Designing a minibinder against an Imm50 family immunity protein

The target was an Imm50 family immunity protein from Chromobacterium, or possibly one domain of it.

Target sequence: MKIQKDIISNVFFLDKIYDGLWDRIWDDGVDLIRLEFSPMSDLLRFVIKVRKEPSAPPKKWVVCNYIHIMFVVQVPRNLKALQNEVISDDCNPIDLVIESSAEGYVSVVMSGGMDVSFSASAISVSEITPG

Starting binder sequence: HSFEGDEEIEVELEEGETVEAYFNGDEGLLILHRTERGVTAALIDDDGTMAIFRDFRDLKRALAEEYGASIERLSEDTFRIRARDLRVRRV

The two are predicted to dock like this:
Amino acid sequence: MKIQKDIISNVFFLDKIYDGLWDRIWDDGVDLIRLEFSPMSDLLRFVIKVRKEPSAPPKKWVVCNYIHIMFVVQVPRNLKALQNEVISDDCNPIDLVIESSAEGYVSVVMSGGMDVSFSASAISVSEITPG
Amino acid sequence: HSFEGDEEIEVELEEGETVEAYFNGDEGLLILHRTERGVTAALIDDDGTMAIFRDFRDLKRALAEEYGASIERLSEDTFRIRARDLRVRRV
């Protein structure tokens, strides 16, 4: 799992929830929960479950064992998606790669119960929900 | 309930600073953080959902529609927040 921090916008709050230990956020794995392509707006949104318990949750999160993160992706291109296994709504483990390409665009690759790939001009964190 | 008891606080953010604004009896939490590239905001609602805003107009709309609160940007680094039971602290 390789998720480059410096190419994702609005990561301050996510990073803070895990005490600035970005690489540790992903240690317990992630699940793909939802993926939505909105061609009229030239956007893609996807939601992952992060199984790692937050180490520094906001005080308003009374009980927080995991989180959901919504990513918003701008100008998605070459979207490919294939479901490989029968999956449940909240158990869809993936290996997630978010990195810059040699050409400078954002590359997103998911592999596991579902294979997804696309490129994009930008990616940001838009929502974080406790669980 | 009492919007007659609304408070107004101006906050100035230096680079690297974070300000937390609790309002409406701690039902809402607004977090402002200034980077070298600008100010980013998160709004945590009563259900615990953290929404992160890139567009100040979207933040302003969400505060007004969901909470009856307001925020005005007075400059690149200075904001005026008005809300019920408002308390602000620097982190």
């Amino acid at each position: 799992m390789k998720i480059q921090k410096d190419i994702i916008s609005n990561v301050f709050f996510l990073d803070k929830i895990y005490d600035g230990l970005w690489d540790r956020i992903w240690d317990d794995g992630v699940d793909l929960i939802r993926l939505e392509f909105s061609p009229m707006s030239d956007l893609l949104r996807f939601v992952i479950k992060v199984r790692k318990e937050p180490s520094a949750p906001p005080k308003k999160w009374v009980v927080c064992n995991y989180i959901h993160i919504m990513f918003v992706v701008q100008v998605p291109r070459n979207l490919k998606a294939l479901q490989n296994e029968v999956i449940s709504d909240d158990c869809n483990p993936i290996d997630l790669v978010i990195e810059s390409s040699a050409e400078g665009y954002v590359s997103v690759v998911m592999s596991g119960g579902m294979d997804v790939s696309f490129s994009a001009s930008a990616i940001s964190v838009s929502e974080i929900t406790p669980g | 309930h009492s919007f007659e008891g609304d408070e107004e606080i101006e906050v100035e953010l230096e680079e690297g600073e974070t300000v937390e604004a609790y309002f409406n009896g701690d039902e809402g939490l607004l977090i402002l953080h200034r980077t070298e590239r600008g100010v980013t905001a998160a709004l945590i609602d009563d259900d615990g959902t953290m929404a992160i805003f890139r567009d100040f107009r979207d933040l302003k709309r969400a505060l007004a529609e969901e909470y009856g609160a307001s925020i005005e940007r007075l400059s690149e680094d200075t904001f005026r927040i008005r809300a019920r039971d408002l308390r602000v602290r620097r982190v």

All structures here were modelled rather than measured, so every effect on binding should be read as a prediction.

Round 1 made two substitutions in the starting binder, A42V and R54K, which together are expected to hurt binding badly. Binder A42, on strand 4, had rested against target F13, and the loop residue R54 against target N10. Afterwards, the binder could not be placed reliably on the target. A branched valine may have crowded F13, but its effect could not be separated from the lysine's. The starting design remained the baseline.

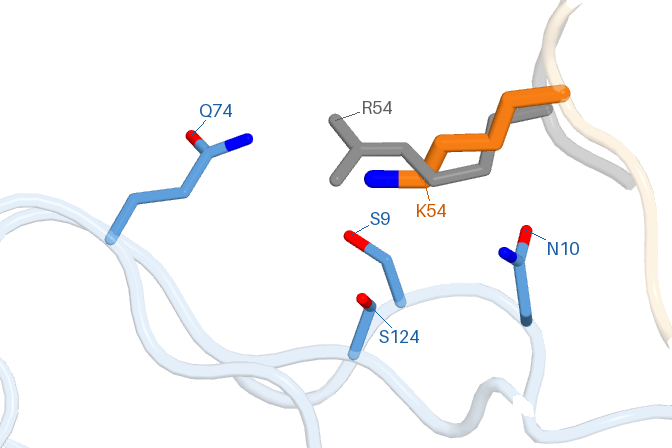
R54K is shown near target S9, N10, Q74 and S124, with the old side chain gray, the new one orange and target residues blue. Dashes in these pictures mark polar contacts in a single prediction; some don't hold up in repeat predictions, and the text doesn't count them.

In round 2 came M50D, also expected to hurt severely. The methionine, on binder strand 5, had lain among target F13, I17 and I128, with its backbone hydrogen-bonded to that of I128. With aspartate, no dependable arrangement of the complex emerged. The likely reason was the cost of burying a short, charged side chain among hydrophobic ones.

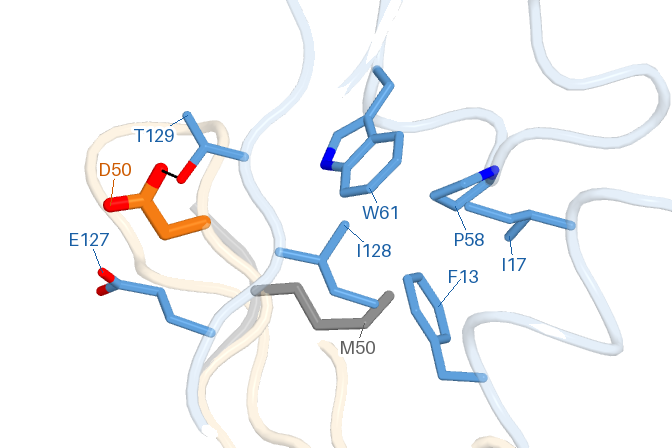
M50D is shown among target residues including F13, I17, W61 and I128.

Round 3 tried A42S, which is expected to make little difference. Serine sat against target F13 just as alanine had, suggesting that there was room for a small hydroxyl group but nothing to gain from it. The baseline kept its alanine.

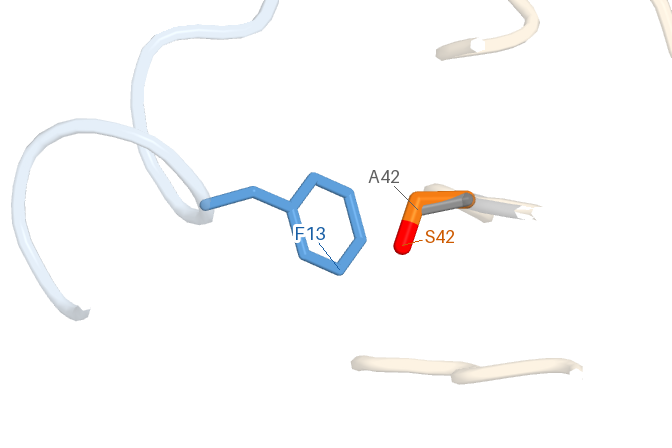
A42S is shown beside target F13.

Round 4 paired T40E with E66R, and the combination is expected to help. On binder strand 4, glutamate kept the contact that threonine had made with target F13, while binder M50 gained one with target W61. Position 66, in the binder's first helix, had no consistent contact with the target before or after. This round alone could not divide the credit, and both substitutions entered the baseline.

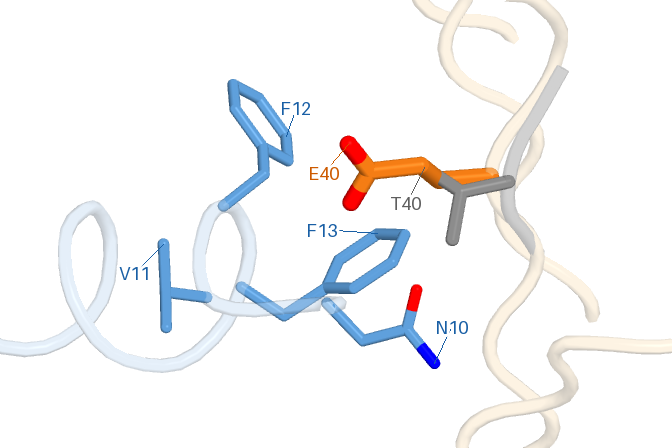
T40E is shown with target N10, V11, F12 and F13.

T35D, in round 5, is expected to help as well. Neither threonine nor aspartate at this strand 3 position touched the target consistently. The visible change was at binder E40, which now also lay against target N10 and formed a hydrogen bond to the backbone of target F12. The aspartate may have acted indirectly on the neighbouring strand, although the contacts did not show how. It was carried forward.

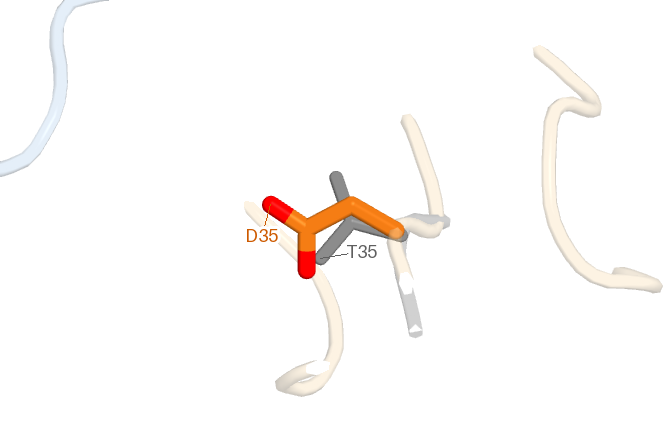
T35D is shown, with no target residue near enough to draw.

Round 6 combined I31A and H33N on strand 3, with binding expected to stay about the same. Alanine still met target F13, and asparagine kept the histidine's contact with target F12 while also reaching F13. Elsewhere, binder T49 picked up target E127, and binder M50 lost target I17. Smaller side chains could apparently cover these aromatic rings adequately, but the baseline was left alone.

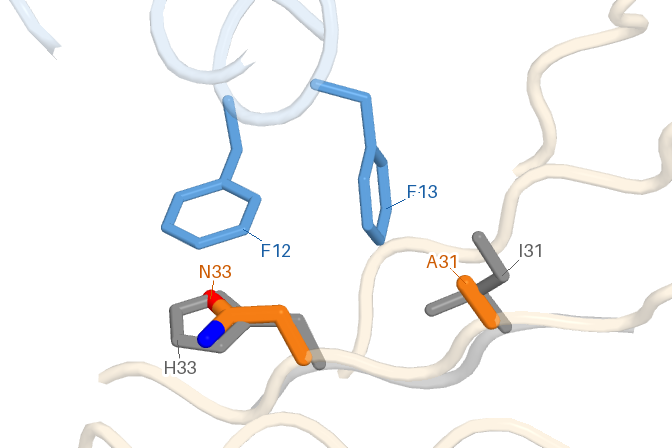
I31A and H33N are shown with target F12 and F13.

Round 7 brought I31D and E40A, a pair expected to hurt greatly. Binder D31 stayed against target F13 and formed a salt bridge with target K16, as did binder E20. Alanine at 40, however, retained only F13, giving up target N10 and F12 along with the hydrogen bond. Binder M50 also lost target I17 and W61. The new salt bridges evidently did not compensate. A charge beside the phenyl ring, the shortened side chain at 40, or both could have been responsible.

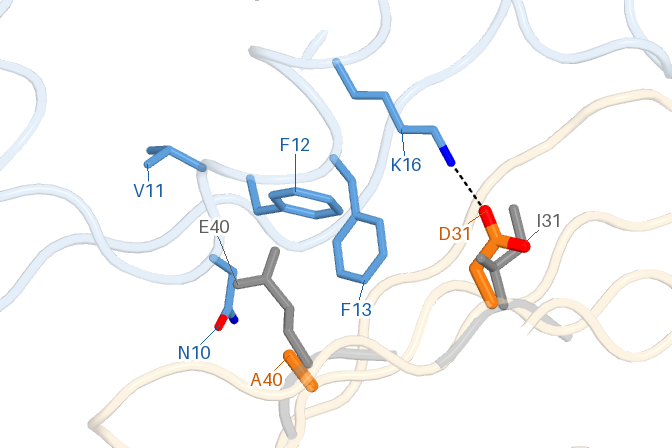
I31D and E40A are shown with target N10, V11, F12, F13 and K16.

The substitutions of round 8, D26L and R54M, both in binder loops, are expected to hurt. Leucine preserved the backbone hydrogen bond to target K60. Methionine grazed target N10, as arginine had in the baseline, and also brushed target S124. The losses lay elsewhere: binder E40 gave up N10 and its hydrogen bond to target F12, and binder M50 came away from target W61. Which substitution caused this was unclear, and neither was kept.

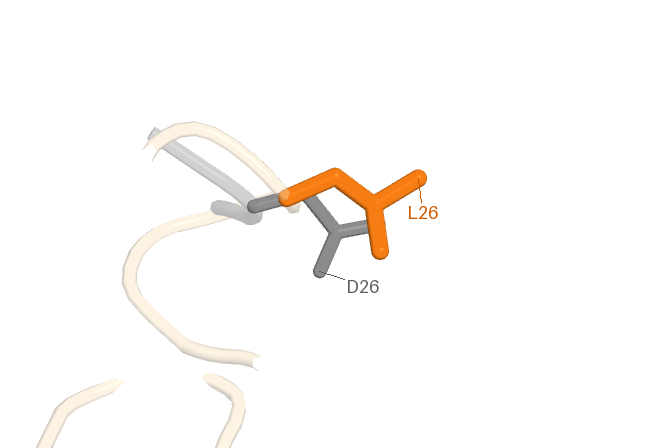
D26L is shown, with no target residue within drawing distance.

In round 9, E27D is expected to leave binding much as it was. The glutamate on binder strand 3 had only skimmed target K60 in the baseline. With aspartate, the position made a backbone hydrogen bond to that lysine, but binder D46 lost its salt bridge to it. The gain and loss may have cancelled, and E27 stayed.

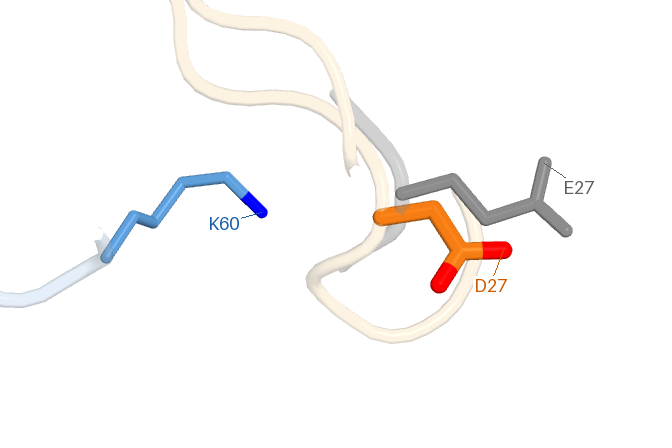
E27D is shown next to target K60.

Round 10 tested D26S, and no appreciable change is expected. The binder loop kept its hydrogen bond to target K60. Because that bond came from the backbone, it plausibly depended little on the side chain, which also fitted its survival with leucine. The serine was not adopted.

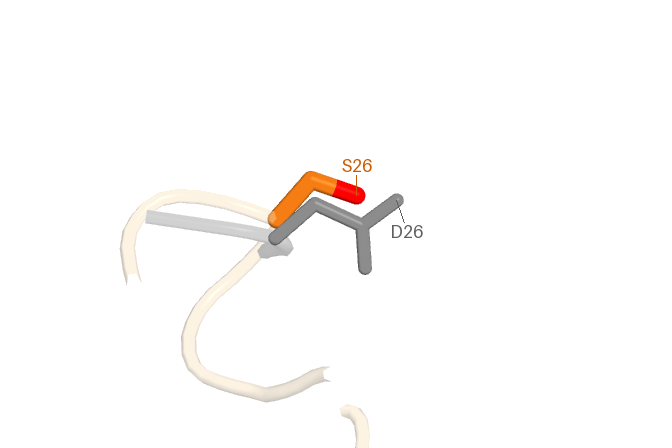
D26S is shown without target residues, none being close enough.

Round 11 joined E27A to D46E, a combination expected to be roughly neutral. Binder A27 made the backbone hydrogen bond to target K60. At loop position 46, the aspartate's salt bridge with K60 gave way to a glancing contact from glutamate. Keeping the charge therefore did not guarantee keeping the bridge, and the baseline stood.

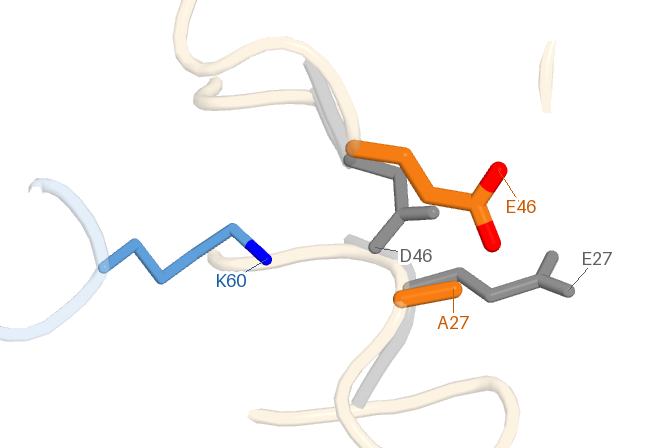
E27A and D46E are shown around target K60.

Round 12 took E27A alone, which is likewise expected neither to help nor to hurt. A faint contact with target K60 again became a backbone hydrogen bond, this time with no loss at binder D46. The acidic side chain at 27 thus seemed dispensable, and the backbone bond seemed to add little. The baseline was unchanged.

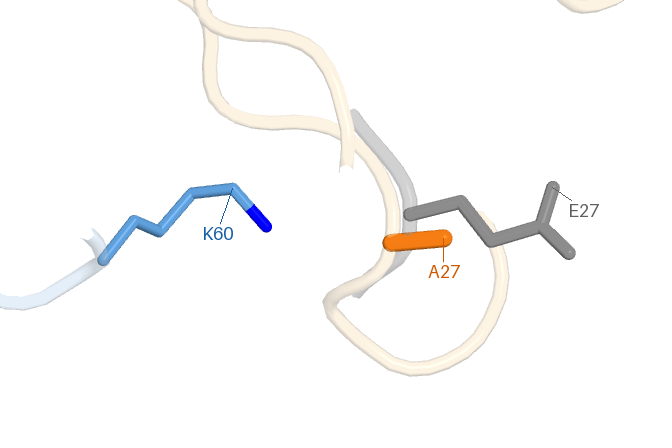
E27A is shown with target K60.

G48R and R54I arrived together in round 13 and are expected to hurt. On binder strand 5, arginine kept the glycine's backbone hydrogen bond to target W61, lay against target W61 and P130, and bonded to the backbone of target V63. Isoleucine at 54 only brushed target N10 and S124. Meanwhile, binder T49 gained target E127, but binder M50 lost target I17 and W61. The bulky arginine may have displaced the methionine, though R54I could also have contributed. Despite the new contacts, the pair was dropped.

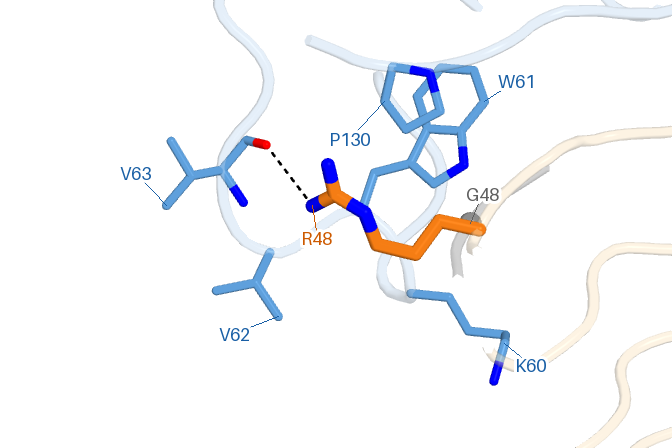
G48R is shown with target K60, W61, V62, V63 and P130.

Round 14 restored the original threonine with E40T, a reversal expected to hurt. Threonine touched target F13 but lost target N10, F12 and the hydrogen bond to the F12 backbone. Binder R54 settled against N10 without making up the difference. This single substitution isolated the value of E40, which probably came from its longer reach across that patch. Glutamate stayed.

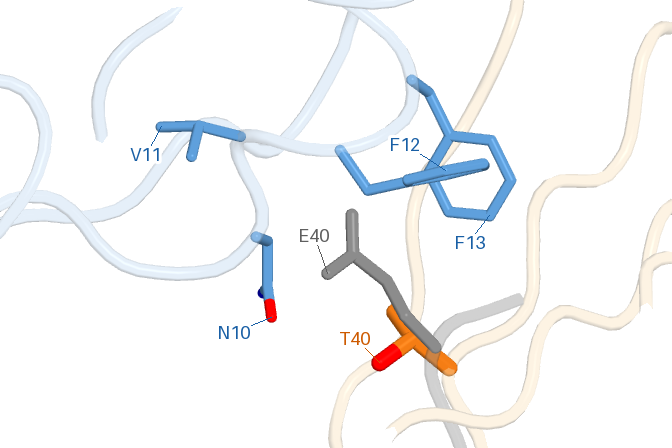
E40T is shown facing target N10, V11, F12 and F13.

For round 15, the substitutions were A42N and I52E, and they are expected to hurt a great deal. Position 42 left target F13 to form a hydrogen bond with target N10. On strand 5, glutamate at 52 kept the backbone pairing with target S126 and the contact with N10, but lost the isoleucine's contact with target I128. Binder E40 also lost F13, while binder I44 moved from target P58 to F13. The interface appeared to have shifted, perhaps because these polar groups suited its hydrophobic centre poorly. Both were discarded.

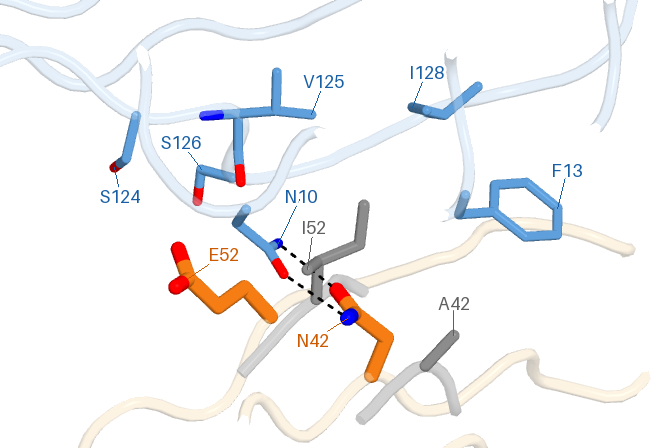
A42N and I52E are shown with target residues including N10, F13, S126 and I128.

Round 16 introduced A51R, which is expected to help. Like the alanine before it, this strand 5 arginine made only light contact with target S126 and E127, but nearby binder T49 now rested against E127. A positive charge near that glutamate may have been favourable, although no salt bridge appeared. A51R joined the baseline.

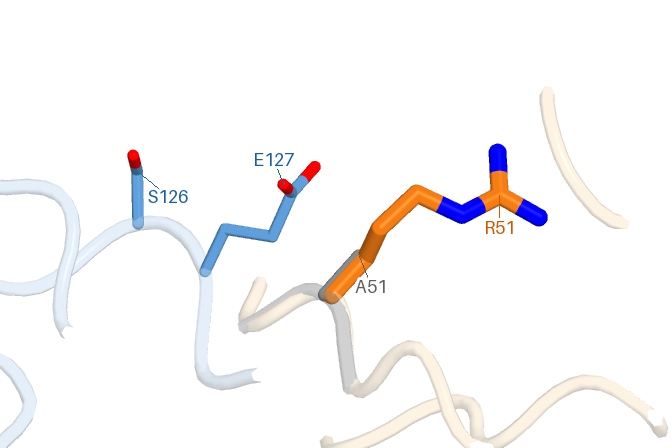
A51R is shown alongside target S126 and E127.

Round 17 combined D26V with E40I, and binding is expected to remain about level. Valine kept the backbone hydrogen bond to target K60. Isoleucine covered target N10, F12 and F13 as glutamate had, without the hydrogen bond. Binder M50 and I52 both gained F13, while losing target I17 and N10, respectively. Hydrophobic coverage may have stood in for the polar bond, but neither substitution was kept.

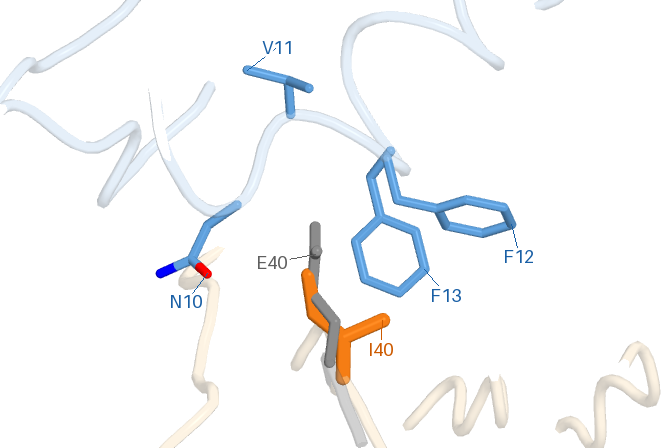
E40I is shown against target N10, V11, F12 and F13.

The best design was therefore the baseline from round 16, carrying T35D, T40E, A51R and E66R. It was predicted to bind far better than the starting design, and its interface was modelled with confidence.

Final binder sequence: HSFEGDEEIEVELEEGETVEAYFNGDEGLLILHRDERGVEAALIDDDGTMRIFRDFRDLKRALAERYGASIERLSEDTFRIRARDLRVRRV

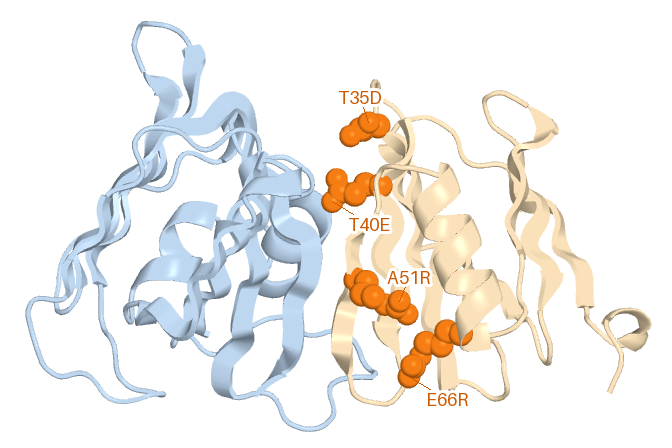
The whole final complex is shown with the target pale blue, the binder pale orange and the side chains that differ from the start as orange spheres.

Overall, the predictions favoured a binder whose strands covered target F12 and F13 and paired, through the backbones of binder M50 and I52, with target I128 and S126. They favoured hydrophobic side chains at 50 and 52, and a small one, alanine or serine, at 42. Position 40 did best with a side chain that spanned target N10, F12 and F13, as glutamate did and as isoleucine did alongside D26V. Aspartate at 35 and arginine at 51 were each predicted to help despite little or no direct contact.

Around target K60, binder L29 and I44 supplied packing that was never varied, while positions 26 and 27 bonded through their backbones and accepted several side chains. Positions 31 and 33 tolerated smaller, uncharged residues. The clearest thing to avoid was aspartate at 50. Acids at 31 or 52, valine or asparagine at 42, arginine at 48 and replacements of R54 also appeared in designs predicted to bind less well, but always with another substitution, so those warnings were less certain. Where new salt bridges or hydrogen bonds came with lost hydrophobic packing at 50 or 52, the predictions favoured keeping the packing.